Stepwise mutation of a nanobody against a tautomerase family protein

The target is a tautomerase family protein from Alphaproteobacteria, possibly one domain of it: MPLTSIHIRRGKSPEYHEALMEQVYLSMYEALGTPEGDKFMTITEHEASCFNNSGNHAGIERSDDTVIIQITILAGRSVDQKKALYAALAEKLGKDPGVRKEDIFVSLIECAKEDFSLGNGIAQYA

The starting binder is a nanobody (VHH): QVQLQESGGGLVQAGGSLRLSCAASRSNYAIISMNWYRQPPGMQRELVATIDVTDTINYADSVKGRFTISRDRARNTVYLQMNSLKPEDTGVYYCNAKASDYYDPGPESYWGQGTQVTVSS

Predicted structure:
């Protein structure tokens, strides 16, 4: 854990998908100290009619390359760690696969140790 | 656990320079800040410089303009470039990390063994 859902418009390559997942993993590893190799992510591609990005809301001019990232994290991260995560995502995704910082939307959801099971029908950390 | 290894101390004449390094190793720990402390002879340990996870830097007033802290994130290494050294900079320099376990958050402090810096007049 964490658990990550990534939402994009249809039309990107497998290499683009691989870069998204790798750079999100590296961002969480660096900023949050998540375990090495702890990856659980999905990418969902959407048709144009099923995807919007609010255009220029809040003075941020977005494109059709908008990447919406929802991450469930274990509670206990500081405000500074969360800020570092957003900065790391902007830097790393900007480098590979080349997502503009204006196109990165991130939402965090915090959970407790009793709110996840890694498998086997047990709460490994509760 | 976070393990810290300092290097780069030594004897230097006043006005000279030294560069300290501190490499951190970890498993499942978030580094919140990397810090340099020093302990002058017969005195209490004092903070010299900090760099946090957002690259926010702070210096003790006594070293501002002379010392520069920096970080290599890929190597988990922090540096202290010490210029225009004075005899009062003499002491044991300690690397310190504030870090927390992802599954048991709550910052803990980790210390290196220290490296001696001696500035002769």
């Amino acid at each position: 854990m964490p658990l990550t859902s990534i939402h994009i418009r249809r039309g990107k390559s497998p290499e683009y998908h691989e870069a998204l997942m790798e750079q999100v993993y590296l961002s969480m590893y660096e900023a949050l100290g998540t375990p090495e190799g702890d990856k659980f992510m999905t990418i969902t591609e959407h048709e144009a009619s099923c995807f919007n990005n609010s255009g220029n809301h809040a003075g941020i001019e977005r494109s059709d390359d908008t990447v919406i990232i929802q991450i469930t994290i274990l509670a206990g991260r500081s405000v500074d760690q969360k800020k570092a995560l957003y900065a790391a995502l902007a830097e790393k995704l900007g480098k590979d696969p080349g997502v503009r910082k204006e196109d990165i939307f991130v939402s965090l959801i915090e959970c407790a140790k009793e709110d996840f099971s890694l498998g086997n029908g047990i709460a490994q950390y509760a | 656990q976070v393990q810290l290894q300092e290097s780069g101390g030594g004897l230097v004449q006043a006005g000279g320079s030294l560069r300290l390094s501190c490499a951190a190793s970890r498993s499942n720990y978030a580094i919140i800040s990397m810090n340099w402390y020093r302990q002058p002879p017969g005195m209490q340990r004092e903070l010299v410089a900090t760099i946090d996870v957002t690259d926010t830097i702070n210096y003790a007033d006594s070293v501002k303009g002379r010392f520069t802290i920096s970080r290599d994130r890929a190597r988990n290494t922090v540096y202290l470039q010490m210029n225009s050294l004075k005899p009062e900079d003499t002491g044991v320099y300690y690397c310190n990390a504030k870090a927390s376990d992802y599954y048991d958050p709550g910052p803990e402090s980790y210390w290196g063994q220290g490296t001696q810096v001696t500035v002769s007049s």

Residues are numbered sequentially along each chain, not by an antibody scheme. Binding is never measured here, and every structure and outcome is a computed prediction.

The site combines the target's N-terminal M1 and P2, the stretches Y29 to D38 and T72 to A84, and K113, F116 and Y125. At the start, the binder's CDR1 loop lies by target L32 and P35, CDR2 faces the helix bearing target D80 and A84, and CDR3 reaches toward the target's N-terminus. Each mutant is made from the running best, initially the starting binder, and compared with it.

Y102L changes a CDR3 tyrosine that rests against target M1, P2, T34, L74 and R77. It hydrogen bonds to the L74 backbone, and its own backbone bonds to R77. The resulting nanobody is predicted to be a looser binder than the running best. The model cannot place it reliably, but leucine probably lacks the reach and hydroxyl that this pocket suits.

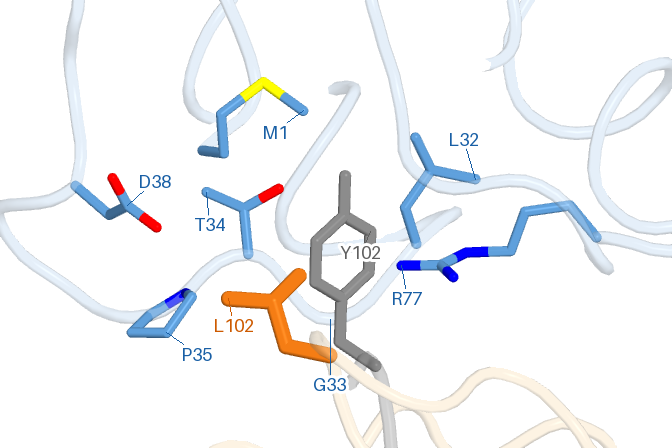
Y102L is shown with target M1, T34, P35 and R77, with the old side chain gray, the new one orange and target residues blue. Throughout, dashed lines are the polar contacts of just the one model drawn; the text counts only contacts that most of the models share.

D52K reverses the charge of a CDR2 aspartate lying near the similarly negative target D80. Per the model, binding moves neither up nor down to speak of, and the mutation is not kept. The lysine only grazes D80, which may be why the opposite charge brings no clear benefit.

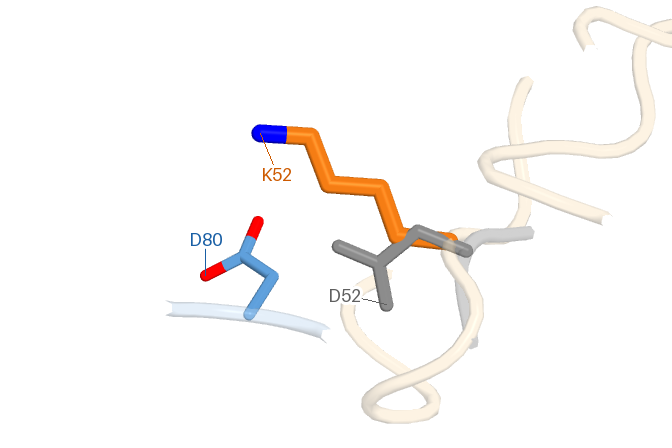
D52K is shown beside target D80.

A30M lengthens a CDR1 alanine that sits against target L32. Predicted binding after this mutation is weaker. No dependable pose emerges, though a plausible reading is that a spot suited to a methyl group has no room for methionine.

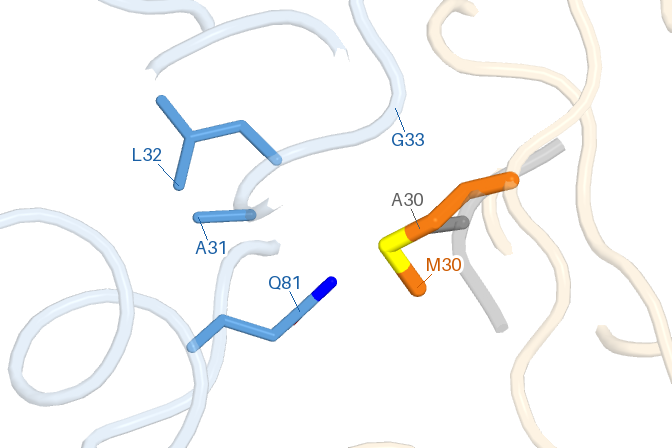
A30M is shown with target A31, L32, G33 and Q81.

Y29W enlarges a tyrosine in the binder's CDR1 that just brushes target G33. If it is applied, binding is expected to stay about flat, so the tyrosine remains. The tryptophan's placement is uncertain, and a position with so little contact may simply have little influence.

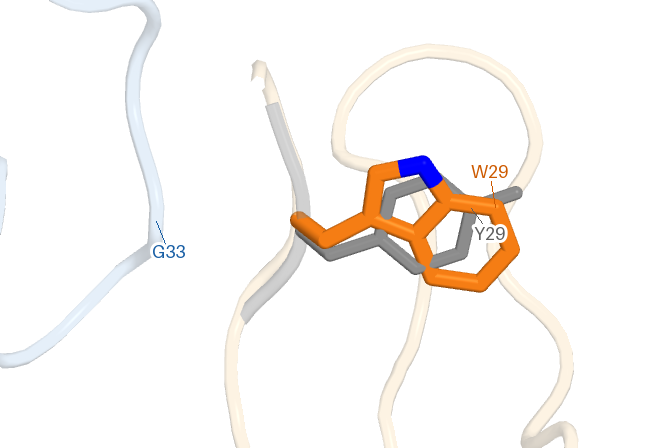
Binder Y29W is shown beside target G33.

D104N neutralizes a CDR3 aspartate with no consistent target contact. The mutant is modelled as about as tight a binder as the running best and is set aside. The asparagine does hydrogen bond to target K113, but such a bond may only repay the cost of displacing water.

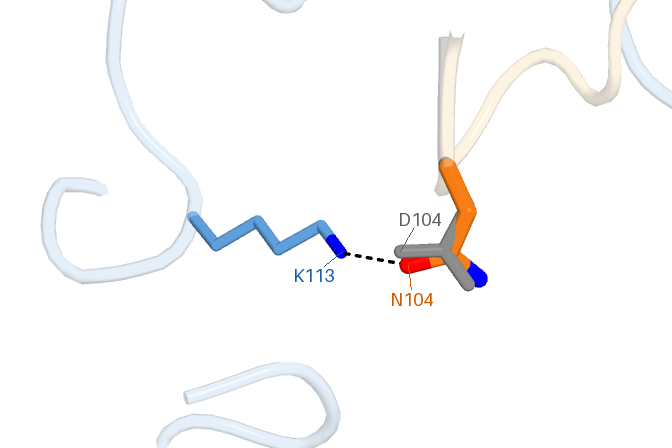
D104N is shown beside target K113.

N28F puts an aromatic ring in place of a CDR1 asparagine that leans on target P35. Per the model, binding moves downward, and the pose is uncertain. Aromatic rings often stack well on proline, but this spot may prefer something smaller or more polar.

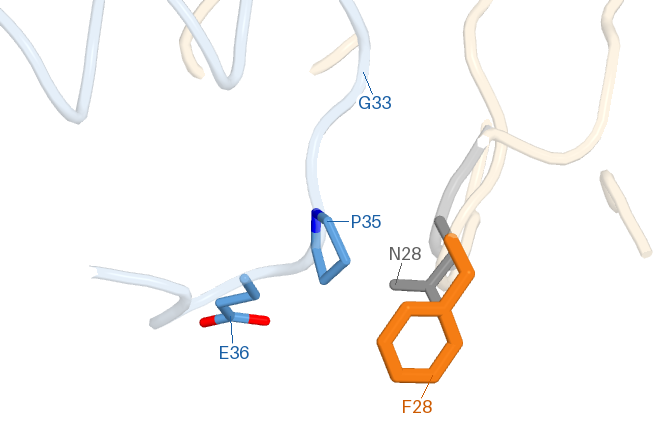
N28F is shown with target G33, P35 and E36.

Y102S trades the tyrosine lying among target M1, P2, T34, L74 and R77 for a small alcohol. Computed binding is weaker, with no trustworthy pose. Serine keeps a hydroxyl, but presumably can neither fill the space nor carry that group out to the L74 backbone.

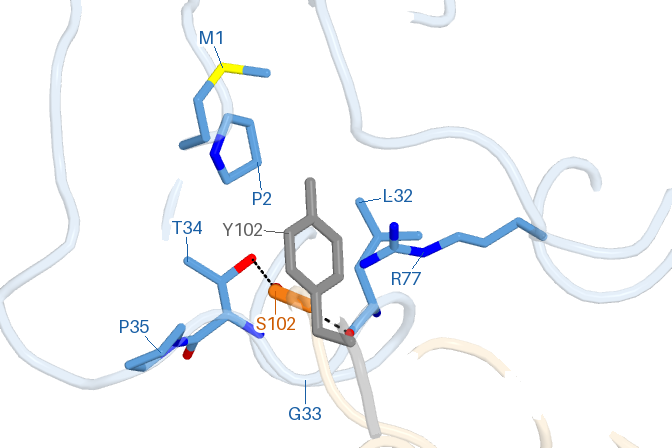
Y102S is shown with target M1, P2, T34 and R77.

T54N makes a CDR2 threonine, in contact with target D80 and A84, more polar. If it is applied, binding is predicted to stay roughly level. The model settles on no clear pose, so contacts cannot explain the result, and the starting binder is still the running best.

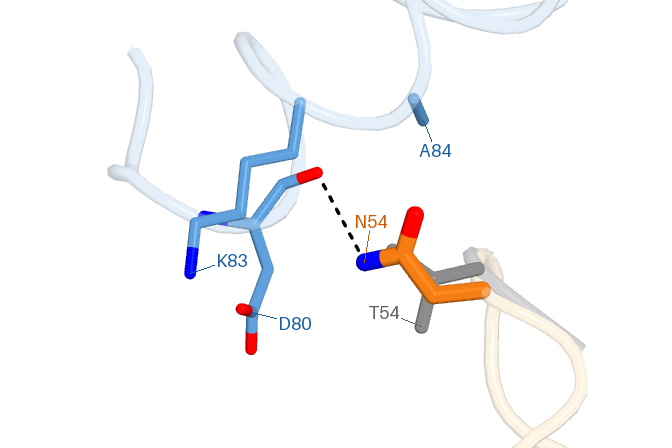
T54N is shown with target D80, K83 and A84.

T54I gives that same threonine, against target D80 and A84, a hydrophobic replacement. The result is a tighter predicted binder and becomes the running best. The isoleucine lies against D80. Elsewhere, binder N28 gains a hydrogen bond to the target E36 backbone and binder Y102 gains contact with target P35, while binder R73 loses its salt bridge to target E30. Since asparagine makes little difference, a branched nonpolar side chain may seat better on this helix and shift the wider interface.

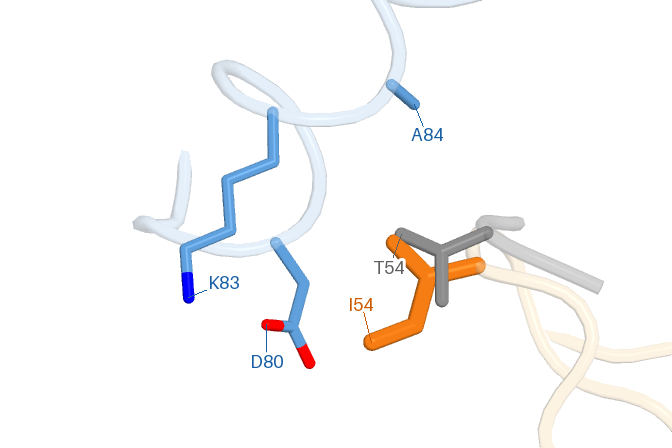
T54I is shown with target D80, K83 and A84.

N28M+A30P+S100F+Y102F alters CDR1 and CDR3 together. Beforehand, binder N28 meets target P35 and E36, binder A30 meets target L32, binder S100 skims target Q81, and binder Y102 occupies its pocket by the target's N-terminus. Per the model, binding moves sharply downward, and no reliable pose is found. Losing the hydrogen bonding groups at 28 and 102, constraining CDR1 with proline or adding bulk at 100 could each contribute, but this mutant cannot separate them.

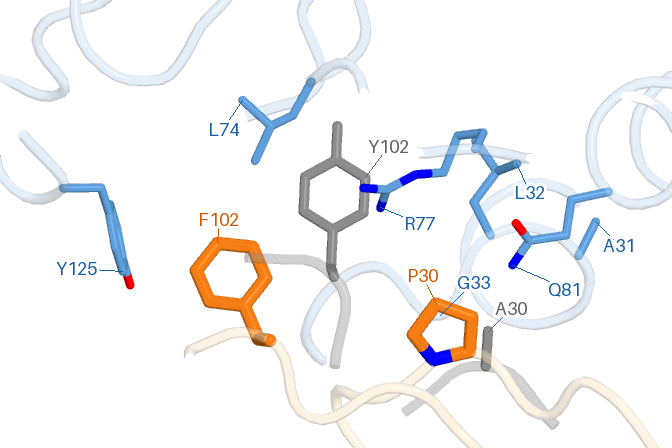
Y102F and A30P, laid onto the earlier design's pose, are shown with target L32, G33, L74 and R77.

Y102N puts a short amide in place of the tyrosine, whose target contacts now include L32 and P35 as well as M1, P2, T34, L74 and R77. Predicted binding is much weaker, and the mutant cannot be placed with confidence. Leucine, serine and asparagine all fall short, suggesting that neither hydrophobicity nor polarity alone replaces a large ring tipped with a hydroxyl.

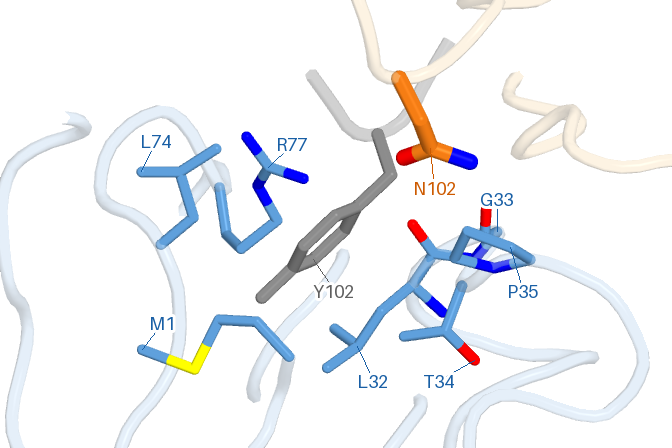
Y102N, laid onto the earlier design's pose, is shown with target M1, T34, P35, L74 and R77.

I32L+D52S changes a binder CDR1 isoleucine with no stable target contact, along with the aspartate near target D80. If both are applied, binding is expected to go up, and the pair joins T54I in the running best. Binder L32 now presses on target Q81, binder S52 makes no lasting contact, and binder R26 stops packing against target Y29. New packing and relief of charge repulsion may both help. Neither is isolated, although D52K hints that removing the negative charge is not enough alone.

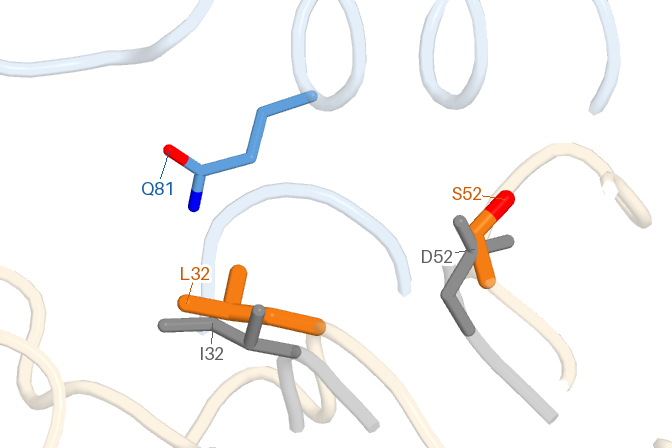
Binder I32L+D52S is shown with target Q81.

P105I replaces a CDR3 proline that rests on target G76. The resulting nanobody is a looser predicted binder, so proline is retained. The isoleucine makes only glancing contact with G76, suggesting that the proline ring fits better with the loop as it stands.

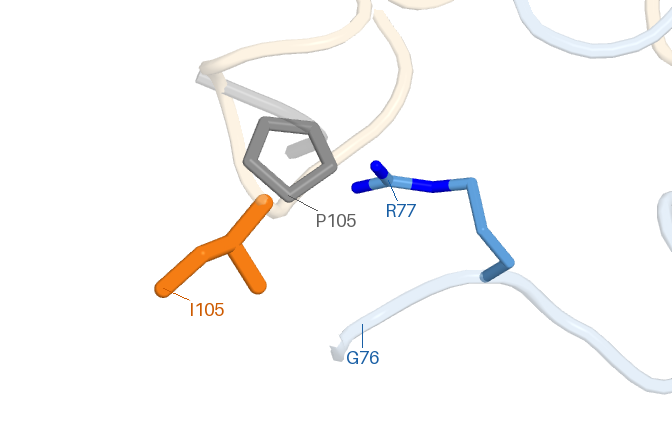
P105I is shown with target G76 and R77.

V53I adds a carbon to a CDR2 valine that touches target D80 and A84. Per the model, binding moves upward, and the mutation is carried forward. The isoleucine keeps those contacts and also reaches target A31, although binder P105 loses its packing on target G76. The longer side chain probably fills the space between the target's helices more fully.

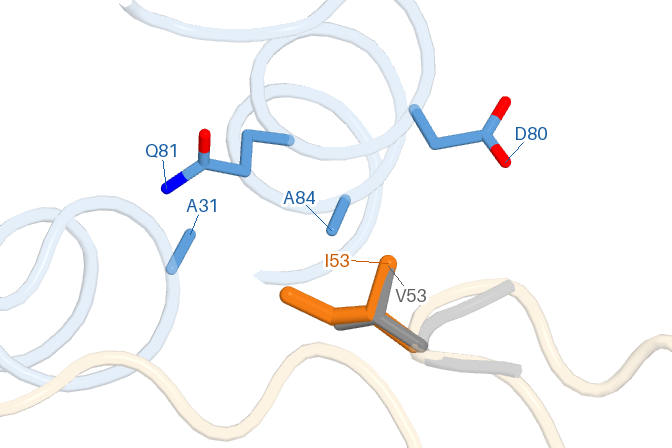
V53I is shown with target A31, D80, Q81 and A84.

S27N+S100N+D101T+P105I changes residues that are only loosely engaged. Binder S27 and S100 have no regular target contact, binder D101 grazes target R77, and binder P105 now only brushes target G76 and R77. Predicted binding after these mutations is stronger, and all are kept.

In this mutant, binder N100 hydrogen bonds to target Q81 and binder I105 sits against target G76. Binder N27 lightly touches target Y29, as binder T101 does target L32, G33 and R77. Binder Y102 gains backbone-to-backbone hydrogen bonds with target L32 and G33, plus contact with target I73. CDR3 appears to settle differently, which could explain why P105I is accommodated here despite lowering predicted binding alone in an earlier background. No single mutation can take the credit.

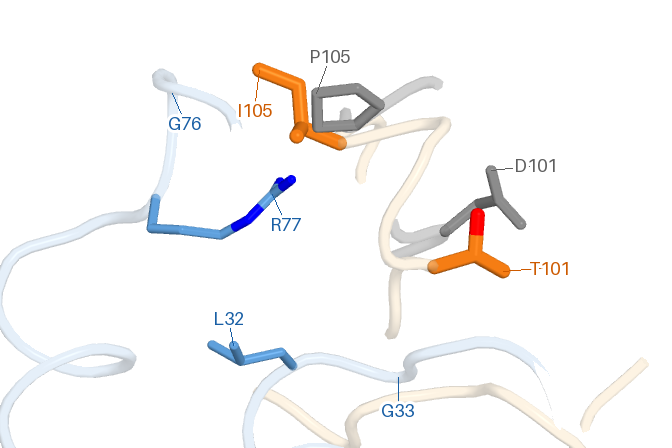
P105I and D101T are shown with target L32, G33, G76 and R77.

The best design overall carries S27N+I32L+D52S+V53I+T54I+S100N+D101T+P105I. It is predicted to bind far better than the starting binder, with moderate confidence in the modelled interface.

Its sequence is: QVQLQESGGGLVQAGGSLRLSCAASRNNYAILSMNWYRQPPGMQRELVATISIIDTINYADSVKGRFTISRDRARNTVYLQMNSLKPEDTGVYYCNAKANTYYDIGPESYWGQGTQVTVSS

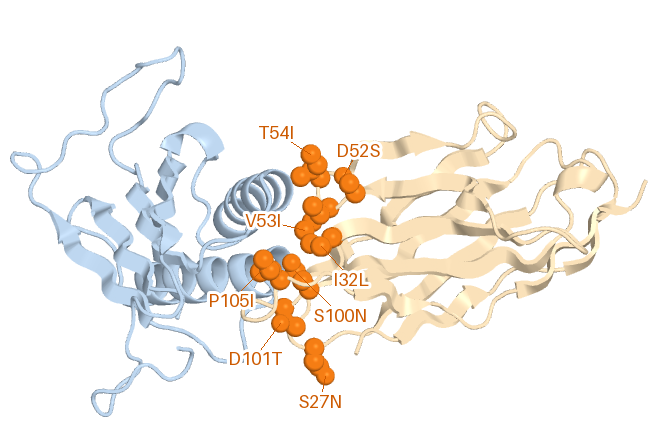
The final complex is shown with the target pale blue, the binder pale orange and the side chains that differ from the start as orange spheres.

Against this target, the predictions favor a binder anchored by CDR3 tyrosines. Binder Y102 fills the pocket lined by target M1, P2, L32, T34, I73, L74 and R77 and hydrogen bonds to the surrounding backbone. Binder Y103, never mutated here, lies against target P35, L74 and Y125 and hydrogen bonds with target M1 and K113.

Around that anchor, they favor branched hydrophobic side chains at binder 53 and 54, against the helix bearing target D80, K83 and A84. In CDR1, they favor a small residue at 30 against target L32, and an asparagine at 28 that can hydrogen bond to the target backbone. Binder L32 and N100 facing target Q81, a neutral S52, and N27, T101 and I105 are supported only in combination. The predictions argue against smaller nonaromatic residues at binder 102, bulky ones at 28 or 30, and isoleucine at 105 without accompanying changes.